# Editing a minibinder against a DNA helicase related protein

The target is a DNA helicase related protein from Labilithrix luteola.

Target sequence: MLVPLGYATEAGADPGAGSDAGDEPAEAAQCNELKQRGNPVESVRSVGGVIPTMNGGTIADGTYVLTAVTDFNDVPPDGFQAPYGTETLRIRGGKIKEVFTYPSGDVRRFEATLSIDGANLRITPTCEWDSNPVHFPLLGDWAPAAYPFVATSFSASPTTFTFSTPRGNHQRLILVFKRLCD

Starting binder: MKLSELLEELGEPIEVKETPDYDVYIYKAYGPIFIVNPDDEFDDVSKDDVYVFNYPGDVEIYIKK

Predicted complex (target, then binder):
Amino acid sequence: MLVPLGYATEAGADPGAGSDAGDEPAEAAQCNELKQRGNPVESVRSVGGVIPTMNGGTIADGTYVLTAVTDFNDVPPDGFQAPYGTETLRIRGGKIKEVFTYPSGDVRRFEATLSIDGANLRITPTCEWDSNPVHFPLLGDWAPAAYPFVATSFSASPTTFTFSTPRGNHQRLILVFKRLCD
Amino acid sequence: MKLSELLEELGEPIEVKETPDYDVYIYKAYGPIFIVNPDDEFDDVSKDDVYVFNYPGDVEIYIKK
């Protein structure tokens, strides 16, 4: 999941609009029809580990599947390992389509434009949909006002895309995606 | 915001555990709840006394004993 909920523009249909106004393309209603590929991944904690430095690079167009999630945090590893999910990305021409399947089986779909500055990656959402929308407002100092739509870092090779993002306080996730041979 | 306010929004935990140094509260949540700046603090507890881990479908909160 590249951008957590909380940045979604609600797909708020104007309830006073006629059926034509509510008849957005199917892509806009669920964002995309990207097929879920790959396998479910569990997050693995790395307590006291050195967070990798991201090096940027060129993100090759293609279809990618999530293969590993590492959770860097400061708390000793006496907790449990959390399920993460299954994720497929389609990257083409500086645009990204995502399908994510939660451990519950619920599905999230997401689209964005990508902007690259060195190893920094700016993800600007263009569509978001979730099969089970959970609205949990984060108010006050916990809203990431300093993230212009999830400014984060990455590394890329012809066969991999690695994504580094903060999530909770003291928490950084490293997500590794492998490019499929299509 | 206060940790107490976040806990109120999360409701009842689905699991409560403890370690030698922490009480651990696990909440069922659909989707990520928030992005938290690593340097941000709760108004009512020290950031060194609480850890919030956000996963798809789960939130774990460690509170120092």
């Amino acid at each position: 999941m590249l951008v957590p909920l909380g940045y979604a523009t609600e797909a708020g249909a104007d309830p006073g609009a006629g059926s034509d106004a509510g008849d957005e393309p199917a892509e806009a209603a669920q964002c995309n029809e990207l097929k879920q590929r790959g396998n479910p991944v569990e997050s693995v904690r790395s307590v006291g580990g050195v967070i990798p430095t991201m090096n940027g690079g060129t993100i090759a167009d293609g279809t990618y599947v999530l293969t590993a999630v590492t959770d860097f945090n400061d708390v000793p590893p006496d907790g449990f390992q959390a399920p993460y999910g299954t994720e497929t990305l389609r990257i083409r021409g500086g645009k990204i389509k995502e399908v994510f399947t939660y451990p519950s089986g619920d599905v999230r779909r997401f689209e964005a434009t990508l902007s690259i500055d060195g190893a920094n990656l700016r993800i600007t959402p263009t569509c978001e949909w979730d099969s089970n929308p959970v609205h949990f407002p984060l108010l006050g100092d916990w809203a990431p006002a300093a993230y212009p739509f999830v400014a984060t870092s990455f590394s890329a090779s012809p066969t991999t895309f690695t994504f580094s993002t903060p999530r909770g306080n003291h928490q950084r996730l490293i997500l590794v995606f492998k490019r499929l041979c299509d | 915001m206060k940790l107490s306010e976040l806990l109120e929004e999360l409701g009842e935990p689905i699991e409560v555990k403890e370690t030698p140094d922490y009480d651990v509260y696990i909440y069922k949540a659909y989707g990520p709840i928030f992005i938290v700046n690593p340097d941000d603090e709760f108004d009512d507890v020290s950031k060194d006394d609480v850890y919030v881990f956000n996963y798809p479908g789960d939130v774990e909160i460690y509170i120092k004993k």

All structures and binding effects described here are computed predictions, not measurements.

## Y30N, F34V, E41A and Y62F

In the starting binder, Y30 rests against target N132 and Y62 against target V75; F34 grazes target R167, and E41 has no stable partner. Editing all four gives a predicted loss. The candidate cannot be placed reliably on the target. Removing two aromatic rings may cost useful surface, but no single edit can be blamed.

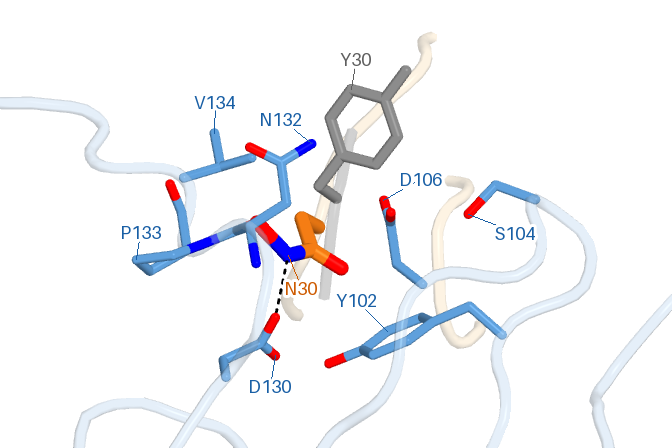
Y30N near target N132 and V134, with the old side chain gray, the new one orange and target residues blue. Throughout, dashed lines are the polar contacts of just the one model drawn; the text goes by what most predictions agree on, which may be fewer bonds.

## N37R

Binder loop residue N37, which brushes target N169, becomes arginine. Predicted affinity stays about level, and the edit is set aside. The longer side chain lies against target Y147 and hydrogen bonds to it, while binder N54 gains a bond to the backbone of target R167. Binder E60 leaves target F80, possibly offsetting these additions.

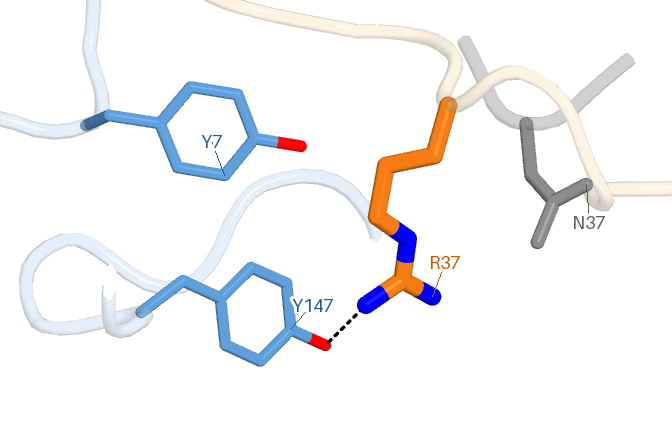
N37R beside target Y7 and Y147.

## L6M, P20D, I35L and Y62F

Binder L6 has no lasting contact, P20 skims target D78, I35 skims target W142 and R167, and Y62 meets target V75. The candidate is expected to bind about as well as the start, which is retained. M6 reaches target L138 and W142, L35 meets target P4 and Y7, and F62 preserves the V75 contact. Lost packing at binder K17 and K47 may cancel the added hydrophobic contact.

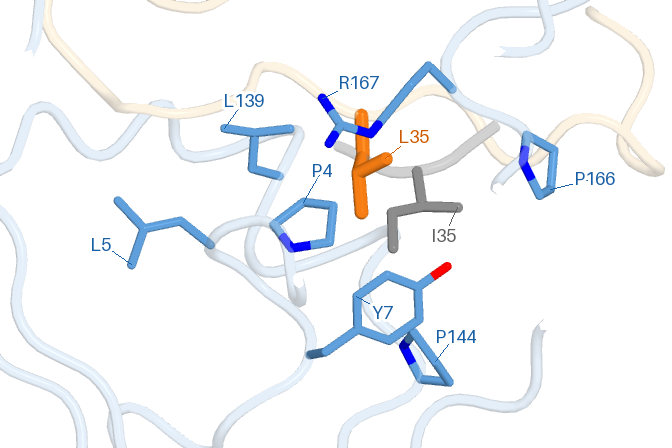
I35L among target P4, Y7 and R167.

## D40N

This edit removes the charge from binder D40, a loop residue in faint contact with target W142. It is computed to be unfavorable and is dropped. No dependable binding arrangement emerges, and the original contact does not explain why.

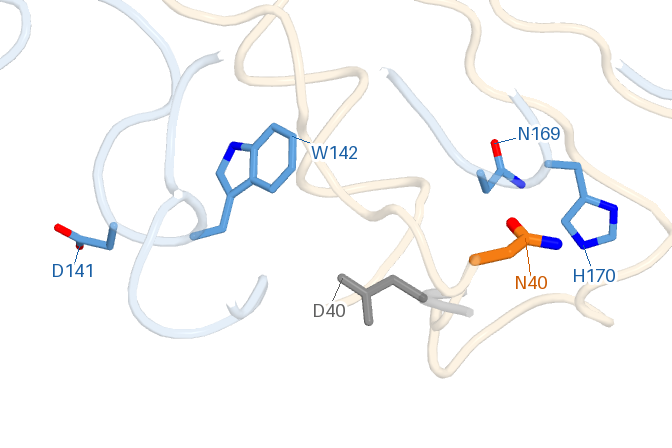
D40N near target D141, W142 and N169.

## V50I and E60L

Binder V50 hydrogen bonds through its backbone to target N169, and E60, on the next strand, leans on target F80. Replacing both makes little predicted difference, so the start remains the best design so far. L60 keeps the F80 contact and binder Y62 picks up target D78. However, binder positions 47, 50 and 52 lose hydrogen bonds to target N169 or H170, suggesting an even trade.

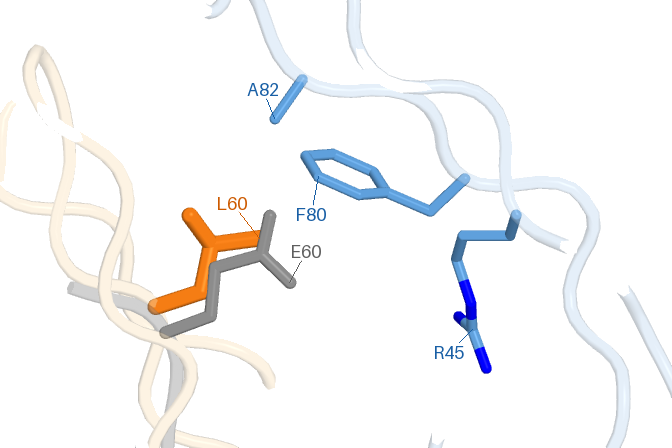
E60L with target R45, F80 and A82.

## Y30P

Proline replaces binder Y30, the loop residue against target N132. Computed binding is essentially unchanged, and the edit is not kept. P30 sits against target H135 instead, and binder I33 gains target W142 while K17 and K47 lose packing. The tyrosine ring appears dispensable in this setting.

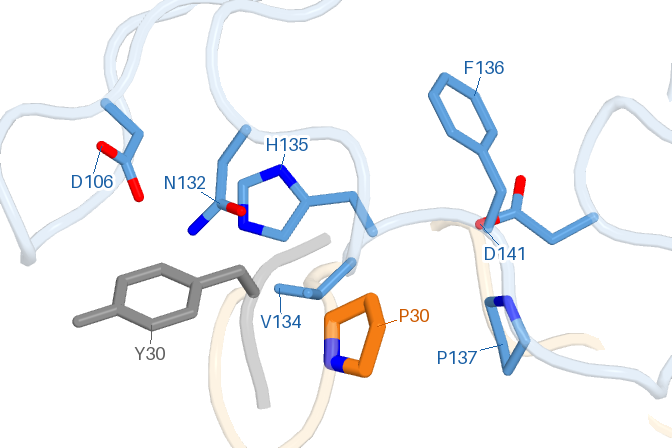
Y30P near target N132, V134 and H135.

## N37R and D58W

Binder N37 lightly touches target N169, while D58, in the fourth strand, has no consistent contact. With both edited, predicted affinity rises, and this candidate becomes the best design so far. R37 lies along target Y147, and W58 covers target A82 and P83. Since N37R alone changes little, tryptophan probably supplies the benefit, alone or together with arginine. Its broad ring should suit those small nonpolar residues better than aspartate does.

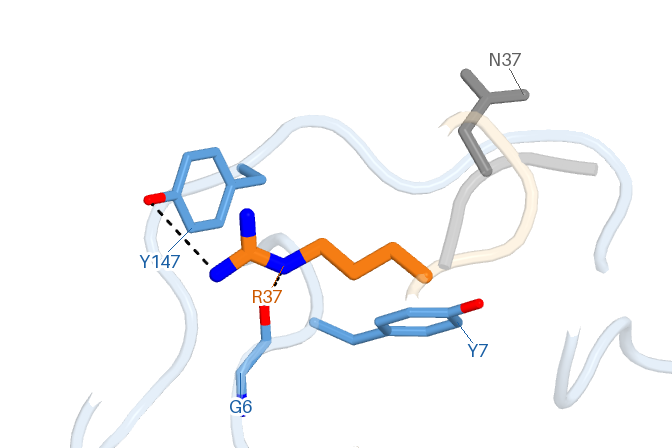
N37R near target Y7 and Y147, with the old binder laid onto the new pose.

## L6E and I35L

Binder L6, in the helix, and I35, in a loop, now both touch target L139. The edited pair is expected to make a weaker binder and is discarded. Its position on the target is uncertain. A charge beside a hydrophobic leucine is a plausible cause, especially as I35L is tolerated in an earlier combination, but neither edit is tested alone.

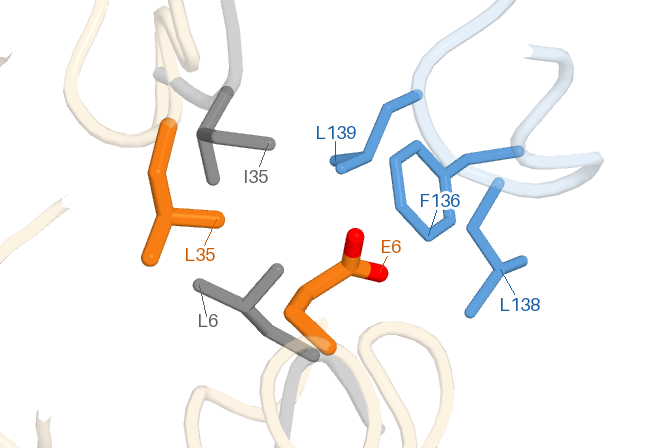
L6E and I35L laid onto the earlier design's pose, near target F136, L138 and L139.

## L6Y, Y30F, E60G and Y62E

In the best design so far, L6 contacts target L139 and Y30 contacts target V134. E60 forms a salt bridge with target R45, and Y62 hydrogen bonds to that arginine while touching target V75. Predicted affinity falls sharply with these edits, and none is kept. There is no trustworthy pose to inspect. Glycine cannot make the salt bridge and may loosen the strand, and glutamate is a poor partner for valine, though the individual effects cannot be separated.

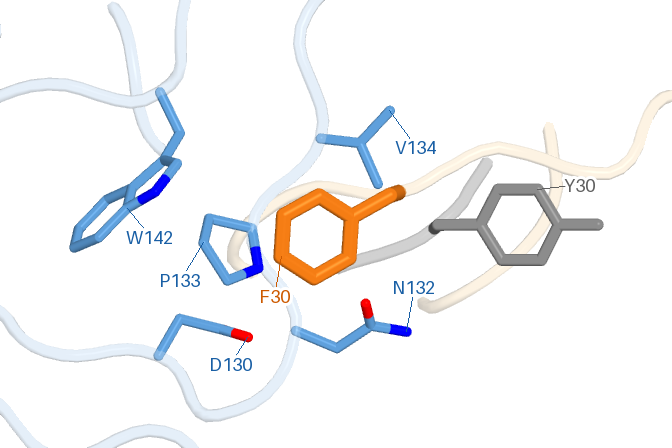
Y30F laid onto the earlier design's pose, near target N132, V134 and W142.

## Y22H

Histidine replaces binder Y22, which reaches from the second strand to target V75. The edit is computed to be roughly neutral, and tyrosine stays. H22 has no persistent contact, and binder Y62 loses its hydrogen bond to target R45, so neither interaction seems essential.

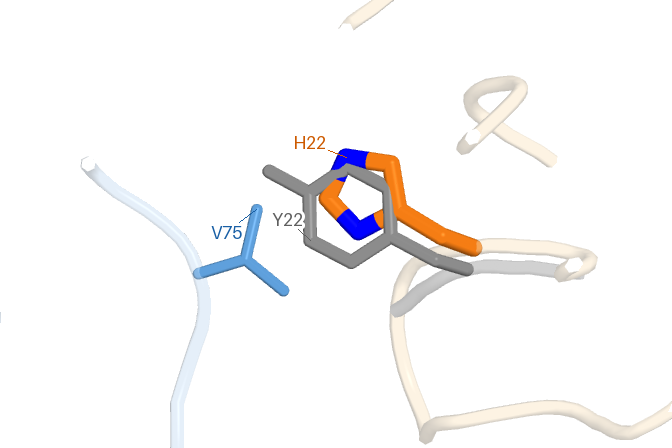
Y22H beside target V75.

## F34Y

This edit adds a hydroxyl to binder F34, a loop residue resting on target P4. Predicted affinity hardly moves, so phenylalanine is retained. Y34 touches target Y7 and R167 as well as P4, a reminder that broader contact need not bring a predicted gain.

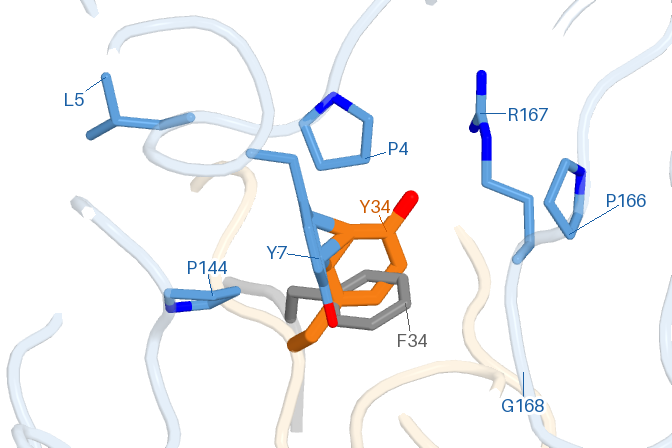
F34Y among target P4, Y7 and R167.

## R37L, P38A, V52T and E60D

Binder R37 lies on target Y147, and P38 grazes target P166, G168 and N169. The V52 backbone bonds to target N169, and E60 pairs with target R45. A large predicted loss follows, and the candidate is rejected. No convincing complex is modelled. Aspartate may be too short for the salt bridge, and losing proline may relax the loop, but any of the edits could contribute.

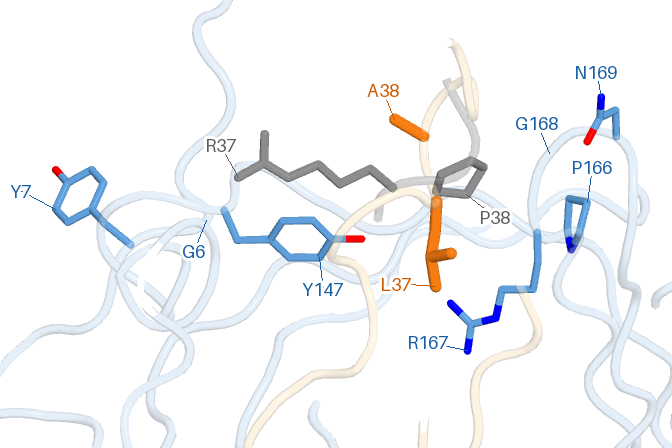
R37L and P38A near target Y147, P166 and N169.

## Y62F

Binder Y62, which bonds to target R45 and touches target V75, loses its hydroxyl. The result is expected to be a weaker binder, so tyrosine remains. The candidate's placement is unresolved. The missing hydrogen bond is at most a partial explanation: Y22H also loses it with little effect, and Y62F is tolerated in one earlier combination.

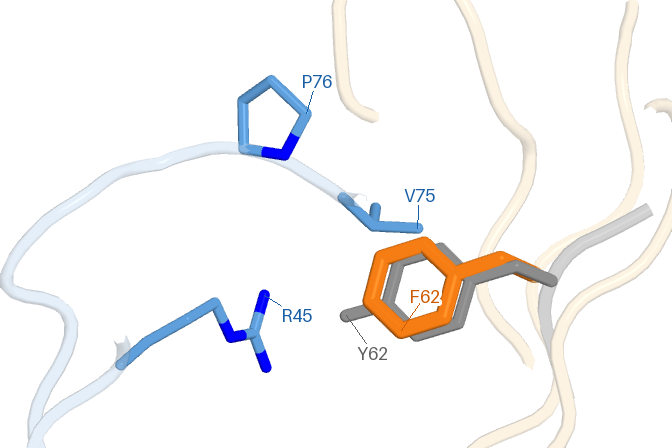
Y62F with target R45, V75 and P76.

## F53L

Binder F53, in the third strand, nestles against target N73, V75 and Q171. Changing it to leucine is computed to be favorable, and the edit joins N37R and D58W. L53 keeps the same partners. Elsewhere, binder A29 gains target F136 and P32 gains target P4, while Y22 leaves target V75 and Y62 loses its bond to target R45. The smaller side chain may fit this partly polar site better and let the binder settle differently.

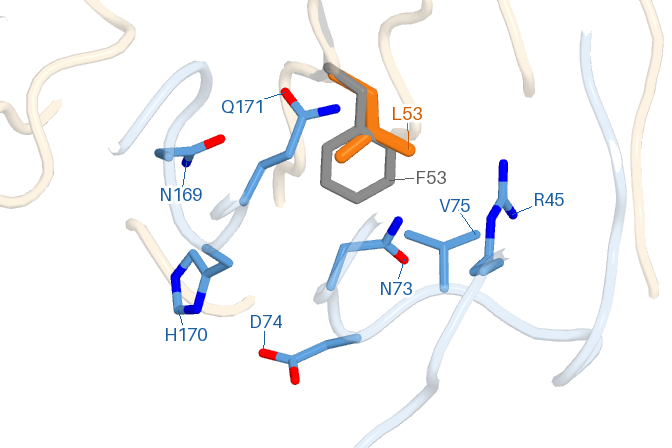
F53L among target N73, V75 and Q171.

## P32I

Isoleucine replaces binder loop residue P32, which sits against target P4 and L5. There is no clear predicted gain or loss, and proline stays. I32 only brushes target L5. Binder V36 gains target P166, perhaps compensating as binder A29 and Y55 lose packing against target F136 and D71, respectively.

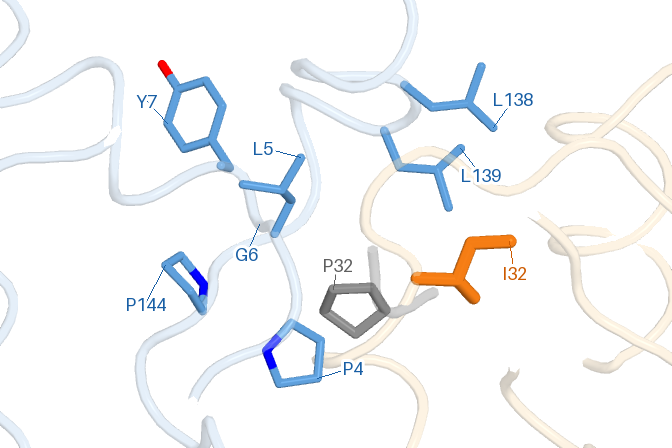
P32I near target P4, L5 and G6.

## S4N, L6M, P32M and V50I

Binder S4 has no regular partner, L6 touches target L139, P32 meets target P4 and L5, and the V50 backbone bonds to target N169. Together the edits yield a predicted gain, and all are kept. M32 reaches target G6 and F136, whereas N4 and M6 make no stable contact and I50 only skims target N169 and H170. Binder I35 gains target Y147, and V36 gains a backbone hydrogen bond to target N169 as V52 loses one. Flexible methionine may bridge the two target loops better than proline or isoleucine, but its contribution is not isolated.

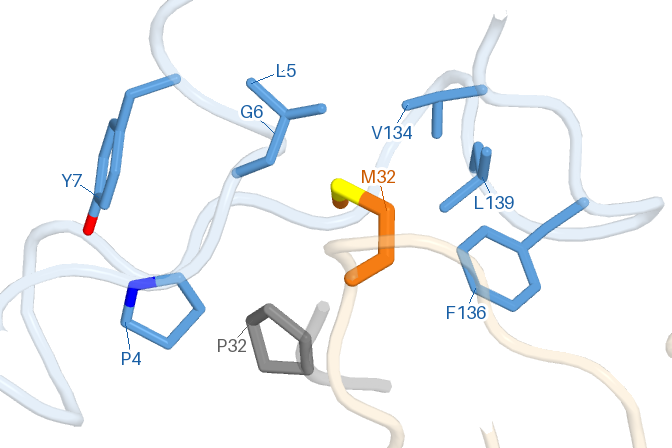
P32M near target P4, G6 and F136.

## The design with S4N, L6M, P32M, N37R, V50I, F53L and D58W

That last candidate is the best overall. It is expected to be a much stronger binder than the start, and its interface is modelled with confidence.

Final binder: MKLNEMLEELGEPIEVKETPDYDVYIYKAYGMIFIVRPDDEFDDVSKDDIYVLNYPGWVEIYIKK

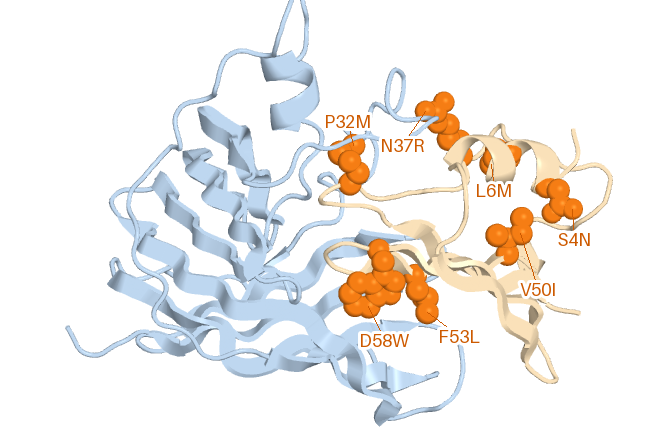
The final complex, with the target pale blue, the binder pale orange and side chains that differ from the start as orange spheres.

The predictions favor an interface built on binder residues 51–56. Aromatic Y51 covers target D74, V75 and H170, while V52 and N54 hydrogen bond along target R167, N169 and Q171. Leucine is preferred to phenylalanine at 53. Y55 bonds to target R45, and P56 fits against the target's aromatic Y84, F100 and Y102. On the next strand, the predictions favor tryptophan at 58, over target P83, and tyrosine at 62, against target V75.

Binder loop 29–37 supplies the other main surface. Largely hydrophobic side chains, including M32, I33, F34 and I35, meet target P4, F136, L138, W142 and Y147. The backbones of binder G31 and V36 bond to target L5 and N169, respectively, and binder R37 bonds to the backbone of target D141.

The edits to avoid on their own are D40N and Y62F. A negative charge at binder position 6 or 62 and a shorter side chain at 60 also accompany predicted losses, though they are only tried alongside other edits.